The target is a PEGA domain-containing protein from a marine sediment metagenome, possibly just one domain of it.

Target sequence: MATITGMVVEKWTRRPVSGVRISVGHYVGVTDAMGRFNIEAPTGNYQVSISKAGFHPTIMPLNLLGATNVGSISIESQVVAL

Starting antibody Fv, with its heavy chain (HC) and light chain (LC) each numbered sequentially: VH: QVQLVESGGGVVQPGRSLRLSCAASGFIFSDDLSHWVRQAPGKGLEWVAVIDSDGSKKYYTDSVKGRFTISRDNSKNTLYLQMNTLRAEDTAVYYCARTDVGDEGDDYYLRHVWGKGTTVTVSS VL: DIQMTQSPSSLSASVGDRVTITCRASQSIGSALNWYQQKPGKAPKLLIYAASILQSGVPSRFSGSGSGTDFTLTISSLQPEDFATYYCQQHYKGRSTFGGGTKVEIK

This is the structural model for those sequences.
């Protein structure tokens, strides 16, 4: 088991986004009020899924070898621009 | 301490080109938004352009579209503005501004840094 | 483009006064609004981001409110160092527009 940490922000405002589901295989976390997540999962290769209603889904490849802080992850609202 | 330093300003005739640079020191920006903002003498602030961290998205104010190109070289932690076909109305102080999120201690905060500006004067 | 109408264009106030500056967007921008302070000869300084979040190191007498189209910057008790020009900036979906600015003069 290794720990994956990070935070999720809205791409343009840089505001933290709470309630974002982070899936690492079968292991799931949700971002807190500061947009932070902390998930434990077995070491291995993953296609990490980052999702919330009203946002474009994002997939991030991750090779989990040990405790890893992935930094900030930007997600973009589906609201029509311009 | 984090600093942004613009360079490349000067006095040029209409129709000529300049390239502005904005070098960052004291911090390496990785998941940031980078902007150029200008201010004509005695006037308000005008946003010019934005580029995201990998350069995949770029937006420009309408008056500079097709003439200006924003770019970045992440290996040099440097932002650029290529300004072609300069006009008198482009005369301004040009600022770069970069925005990232910081994690100093235990709390989220916005890292928001401005340069001191570089002056561009377009006159015949 | 989204137009930002900032008012008033200037005001005079005394130390200790409550000062209110408004910005209106021509269409909804959610919370994608920043407030800046600029003193002569200096780069702008961020005060408020995401409409209401106080930037680190900014005095608590500054506050921001609003969402959608109508936004307010409030200085609860004006201080001599608050003499400056203030700007709002929308940055909805990457593109940006500044308001016209508000010059605050100390009486």
């Amino acid at each position: 088991m290794a720990t994956i940490t990070g935070m999720v922000v809205e791409k343009w405002t840089r505001r933290p986004v709470s309630g974002v589901r982070i899936s690492v295989g079968h292991y799931v976390g949700v971002t807190d009020a500061m947009g932070r997540f902390n998930i434990e999962a077995p070491t291995g290769n993953y296609q990490v899924s980052i999702s919330k209603a009203g946002f474009h889904p994002t997939i991030m490849p991750l090779n989990l070898l040990g405790a890893t802080n992935v930094g900030s992850i930007s997600i973009e609202s589906q609201v029509v621009a311009l | 301490q984090v600093q942004l330093v613009e360079s490349g300003g000067g006095v040029v005739q209409p129709g000529r080109s300049l390239r502005l640079s904005c070098a960052a020191s004291g911090f390496i920006f990785s998941d940031d938004l980078s902007h150029w903002v200008r201010q004509a003498p005695g006037k308000g602030l005008e946003w010019v352009a934005v580029i995201d961290s990998d350069g995949s998205k770029k937006y420009y104010t309408d008056s500079v579209k097709g003439r200006f190109t924003i770019s970045r070289d992440n290996s040099k932690n440097t932002l650029y503005l290529q300004m072609n076909t300069l006009r008198a109305e482009d005369t301004a102080v040009y600022y770069c501004a970069r925005t990232d999120v910081g994690d100093e201690g235990d709390d989220y905060y916005l890292r928001h840094v401005w340069g001191k500006g570089t002056t561009v004067t377009v006159s015949s | 483009d989204i137009q930002m109408t900032q008012s008033p264009s200037s005001l005079s106030a005394s130390v200790g006064d409550r000062v209110t500056i408004t910005c209106r967007a021509s269409q909804s921008i959610g919370s994608a609004l920043n407030w800046y302070q600029q003193k002569p000869g200096k780069a702008p300084k961020l005060l408020i981001y995401a409409a209401s979040i106080l930037q680190s190191g900014v005095p608590s007498r500054f506050s921001g409110s609003g969402s959608g189209t109508d936004f307010t910057l409030t200085i609860s008790s004006l201080q001599p160092e608050d003499f400056a020009t203030y700007y709002c900036q929308q940055h909805y979906k990457g593109r940006s527009t500044f308001g016209g600015g508000t010059k605050v003069e100390i009486k």

Every structure and binding outcome here comes from computation, not from experiment.

What happens when V becomes I at HC position 101, in CDR-H3? The mutant is predicted to bind more tightly. Valine packs against target V9, and the longer isoleucine also reaches S72, probably covering these strand residues more fully. Nearby, HC D103 trades a salt bridge with target R36 for a hydrogen bond to N69, while HC Y108 shifts from target R14 and P16 toward G6 and R36. This becomes the working design.

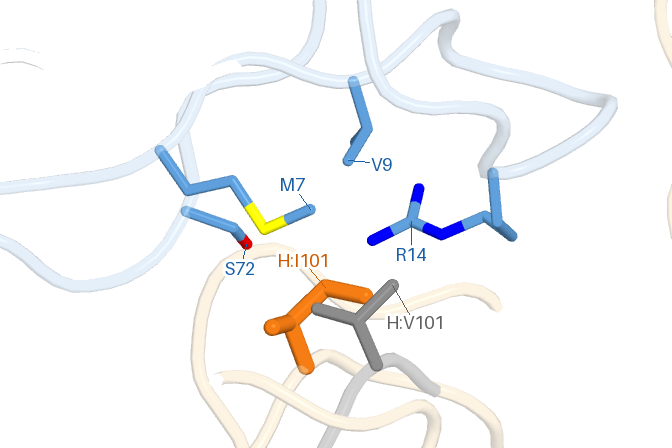
V to I at HC 101 beside target M7, V9, R14 and S72, with the old side chain gray, the new one orange and target residues blue. Here and below, any dashes link polar atoms that lie close in one sampled model; the description keeps to bonds found in a majority of the models.

What about Y to K at HC 108, with Y to L at LC 49 and A to F at LC 50? The combination is predicted to impair binding severely. HC Y108 lies against target G6, M7 and R36 and hydrogen-bonds to N69, while the framework residue LC Y49 rests on target R14. Neither replacement holds a steady contact. LC F50 spreads from target R15 across T13 to P16, apparently too little compensation, though no change can be blamed alone.

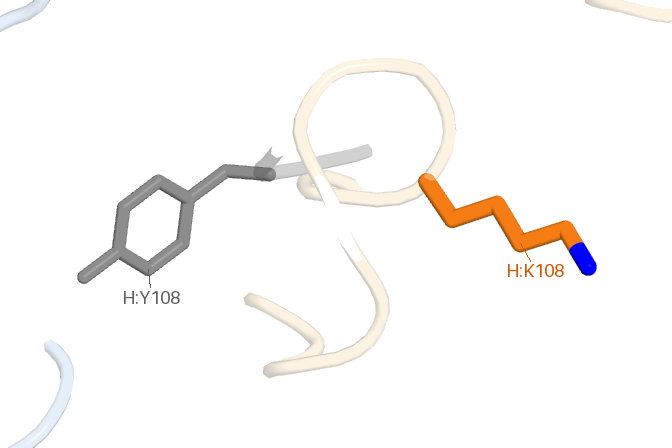
Y to K at HC 108, with the old binder laid onto the new pose and no target residue near enough to draw.

Suppose we make D to Y at HC 52, K to Y at HC 57 and Y to F at HC 108? This is expected to be a far weaker binder, and its placement on the target is uncertain. The changes remove the charges that pair HC D52 with target K11 and HC K57 with target E76, along with the hydroxyl of HC Y108. Any of these losses, or the added bulk in CDR-H2, could be responsible.

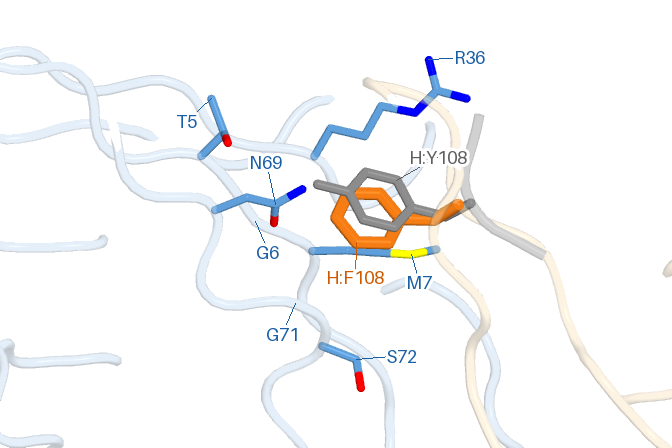
Y to F at HC 108, with target T5, G6, M7, R36, N69, G71 and S72.

How does D to E at HC 103 fare? It is predicted to destabilize the complex greatly. Aspartate hydrogen-bonds to target N69, whereas the glutamate mutant has no reliable pose. Since the charge is the same, side-chain length or the shape of CDR-H3 may be what matters.

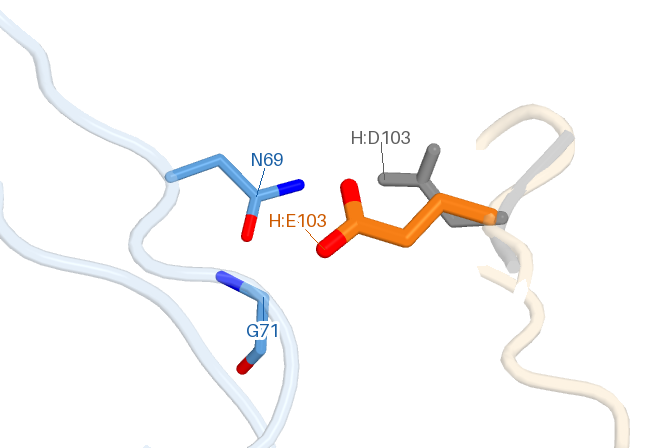
D to E at HC 103, laid onto the earlier design's pose near target N69 and G71.

And G to A at LC 94, in CDR-L3? The change is computed to be highly unfavorable. Glycine only grazes target W12, and alanine instead brushes A81 and L82. Other contacts rearrange, with LC Y49 leaving target R14 and LC I53 leaving R15. Perhaps the loop needs a backbone shape that glycine adopts most easily.

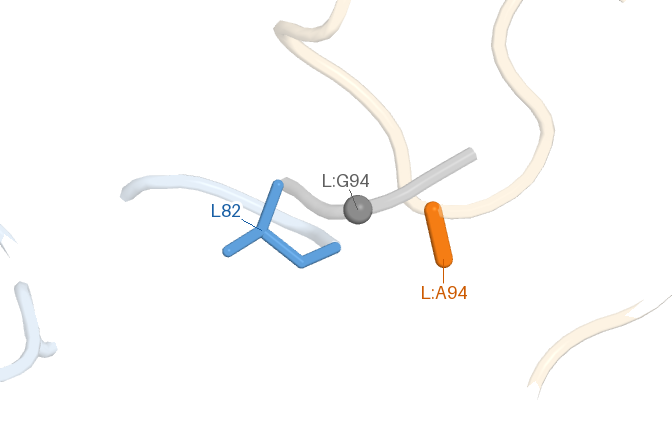
G to A at LC 94 near target L82, with the old binder laid onto the new pose.

What does Y to E at HC 108 do by itself? The mutant is predicted to bind much more weakly. An acid might seem suited to nearby target R36, but glutamate keeps none of tyrosine's steady contacts, and LC Y49 also loses target R14. As with lysine, a flexible charged side chain seems a poor substitute for a ring lying over target G6 and M7.

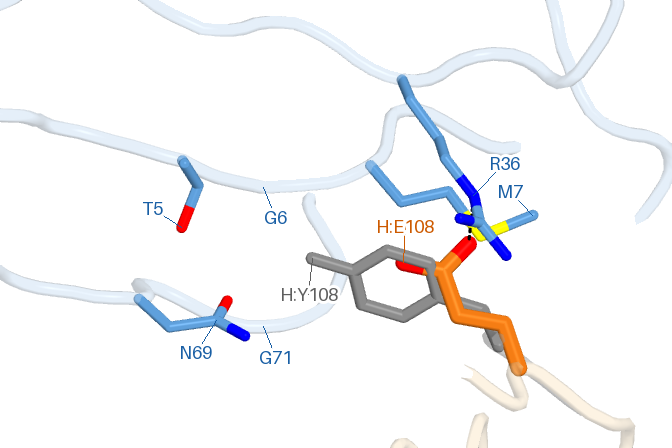
Y to E at HC 108, with target T5, G6, M7, R36, N69 and G71.

What if we combine K to R at HC 57, T to D at HC 99 and Y to N at LC 92? Together they are predicted to improve binding. HC R57 preserves lysine's packing on target W12 and salt bridge to E76. HC T99 scarcely meets target R14, but aspartate engages it through a salt bridge and a hydrogen bond from its own backbone. LC N92 gives up a faint touch on target V79, and HC D106 loses a backbone hydrogen bond to target R36. The new charge pair is a plausible cause, but it is not tested alone. All three changes enter the working design.

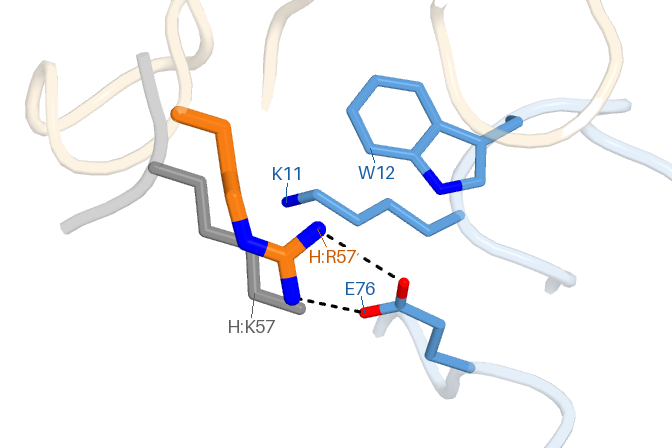
K to R at HC 57, with target K11, W12 and E76.

Where does H to N at LC 91 lead? This mutant is expected to be a stronger binder. Both residues hydrogen-bond to the backbone of target W12, and the smaller asparagine drops histidine's packing on T13. The contacts alone do not explain the gain, although a compact amide may make that bond more comfortably. The working design takes on N91.

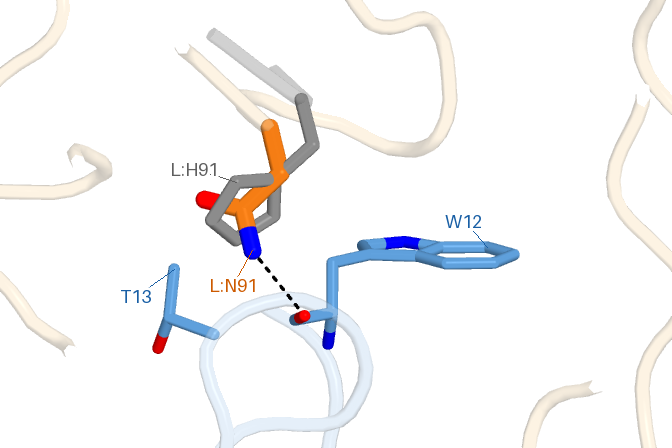
H to N at LC 91, with target W12 and T13.

How about L to W at HC 33, in CDR-H1? A large drop in binding is predicted. Leucine packs against target W12 and R14, but with tryptophan no dependable pose emerges. The double ring may be too bulky for this spot.

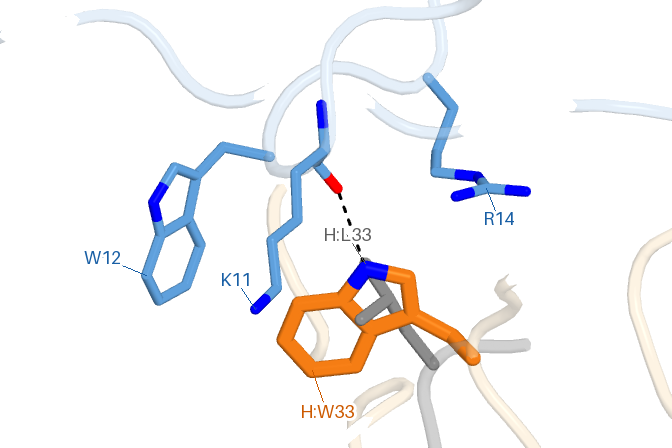
L to W at HC 33, with target K11, W12 and R14.

What comes of G to Y at LC 94? It is predicted to impair binding. Tyrosine packs on target W12, which glycine hardly reaches, and LC I53 gains target P16, but LC Y49 again loses target R14. Since little alanine fares even worse, the cost probably lies more in giving up glycine than in size.

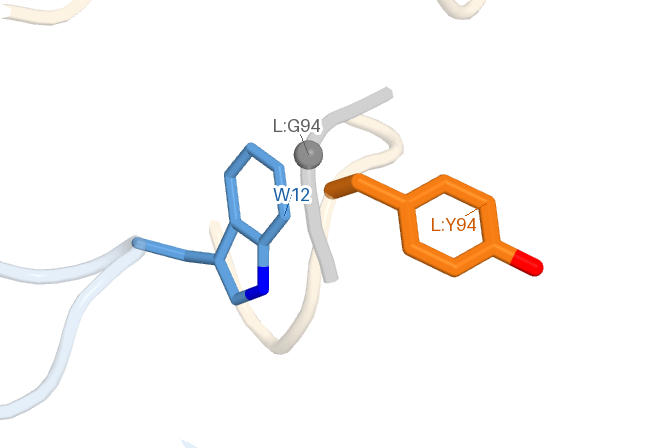
G to Y at LC 94, beside target W12.

What follows from R to T at HC 57? Predicted binding stays about the same. Threonine still packs on target W12 but has no salt bridge to E76, which suggests that this charge pair is dispensable. The working design keeps arginine.

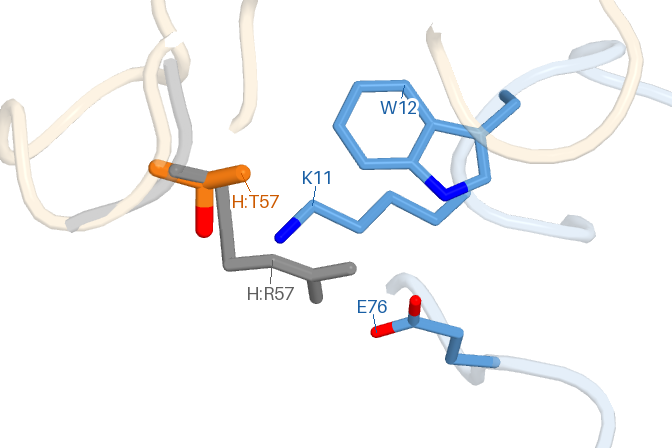
R to T at HC 57, with target K11, W12 and E76.

And if L becomes Y at HC 33? The mutant is predicted to bind more weakly. Tyrosine retains leucine's contacts, packs on target K11, and hydrogen-bonds to the K11 backbone and to S74. Meanwhile, packing on target K11 passes from HC D52 to HC R57. The ring may be crowding its neighbors, so added contacts need not mean a better fit.

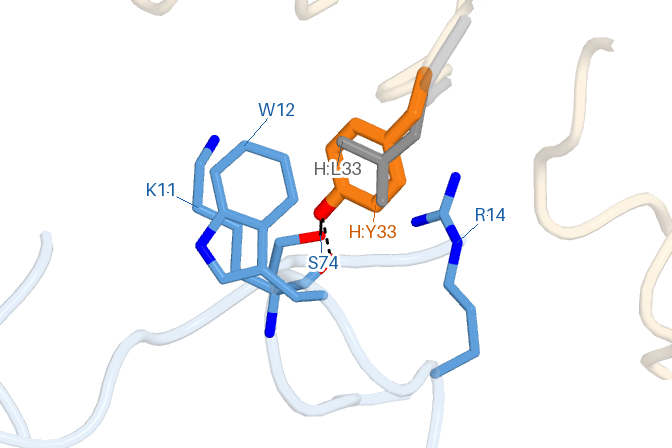
L to Y at HC 33, with target K11, W12, R14 and S74.

What of L to I at HC 33? The change is computed to be roughly neutral. Isoleucine keeps target W12 but lets go of R14, while HC D99 swaps its backbone hydrogen bond to R14 for packing. Leucine stays, and the position appears to prefer a medium aliphatic side chain to a ring.

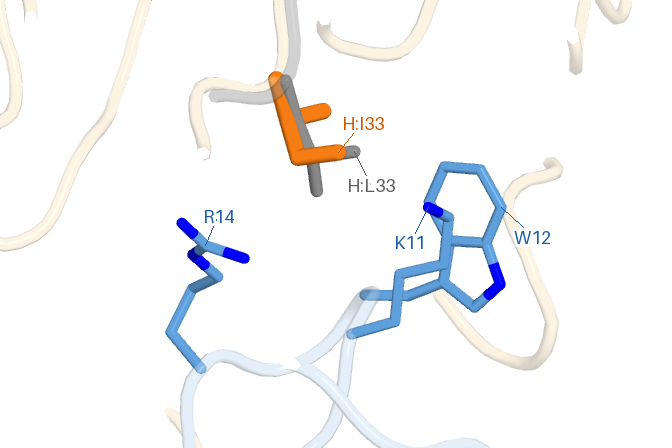
L to I at HC 33, with target K11, W12 and R14.

What happens with D to Y at HC 31, also in CDR-H1? This is predicted to destabilize the complex substantially. Aspartate hydrogen-bonds to target S72 and S74, and through its backbone to R14. Tyrosine holds no lasting contact. The disturbance spreads to CDR-H3, where HC I101 loses target V9 and HC D103 loses target N69, suggesting that the small acid helps position the heavy chain.

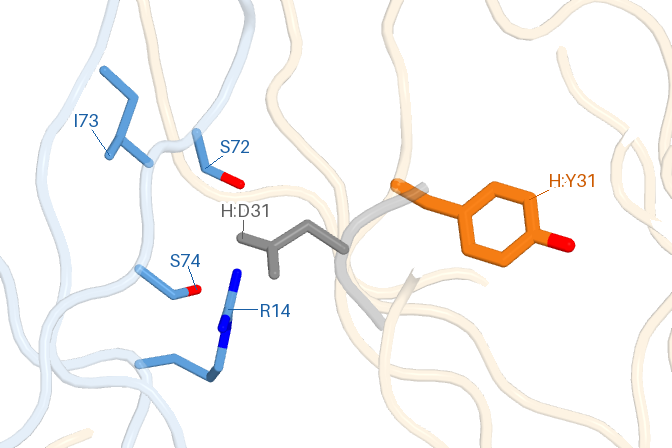
D to Y at HC 31, with target R14, S72, I73 and S74.

How does D to S at HC 106 compare? It is expected to bind about as well as the working design. Either residue merely skims target R36, so the charge probably contributes little, and the loss of HC D31's hydrogen bond to target S72 carries no evident cost. Aspartate remains.

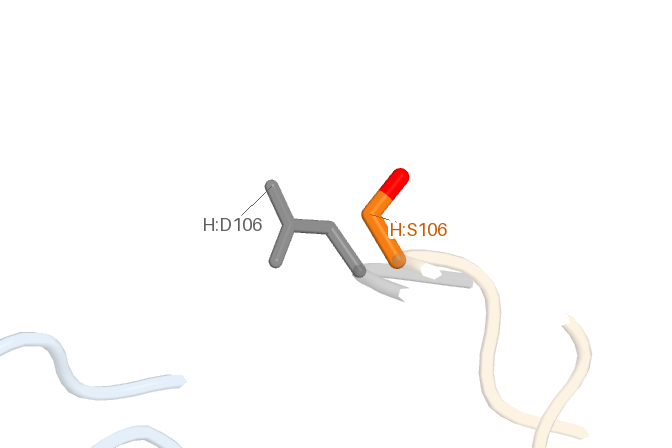
D to S at HC 106, with no target residue close enough to show.

Suppose S becomes N at LC 31, in CDR-L1? No real difference in binding is predicted. Asparagine packs against target R15, which serine barely reaches, but that extra contact seems to add little. The change is not kept.

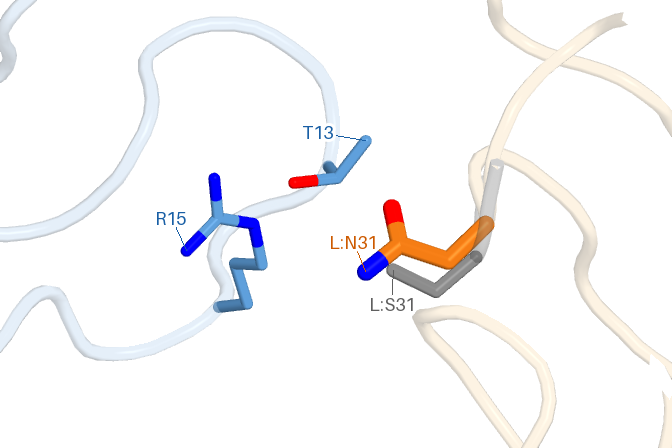
S to N at LC 31, with target T13 and R15.

What about A to V at LC 50, in CDR-L2? Computed binding is essentially unchanged. Valine keeps alanine's packing on target R15 and adds T13, while LC Y49 loses target R14, so gain and loss may cancel. Alanine is retained.

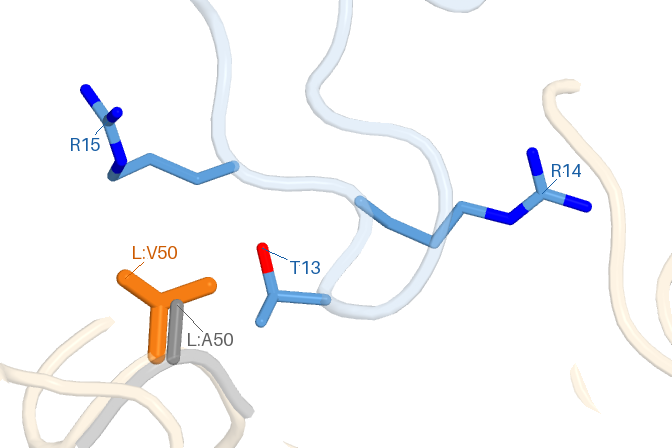
A to V at LC 50, with target T13, R14 and R15.

The best design overall therefore carries K to R at HC 57, T to D at HC 99, V to I at HC 101, H to N at LC 91 and Y to N at LC 92. It is predicted to bind far more tightly than the starting antibody, with moderate confidence in the modelled interface.

Final sequences: VH: QVQLVESGGGVVQPGRSLRLSCAASGFIFSDDLSHWVRQAPGKGLEWVAVIDSDGSRKYYTDSVKGRFTISRDNSKNTLYLQMNTLRAEDTAVYYCARDDIGDEGDDYYLRHVWGKGTTVTVSS VL: DIQMTQSPSSLSASVGDRVTITCRASQSIGSALNWYQQKPGKAPKLLIYAASILQSGVPSRFSGSGSGTDFTLTISSLQPEDFATYYCQQNNKGRSTFGGGTKVEIK

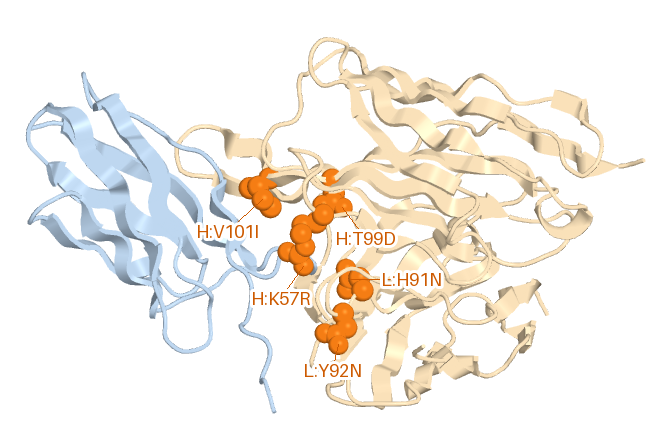
The whole final complex, with the target pale blue, the binder pale orange and the side chains that differ from the start as orange spheres.

What, then, does this target want? The predictions favor a binder that surrounds the loop from target K11 to R15. Acids at HC 52 and HC 99 pair with target K11 and R14, though neither is tested alone. Leucine or isoleucine at HC 33 and tyrosine at HC 59 pack on target W12, and asparagine at LC 91 bonds to its backbone. Along the target's strands and around its N69, the predictions favor aspartate at HC 31 and HC 103, isoleucine at HC 101 and tyrosine at HC 108.

HC 57, HC 106, LC 31 and LC 50 tolerate the modest swaps tried. The changes to avoid are aromatic rings at HC 31 or HC 33, a charge in place of HC Y108, a longer acid at HC 103 and the loss of glycine at LC 94.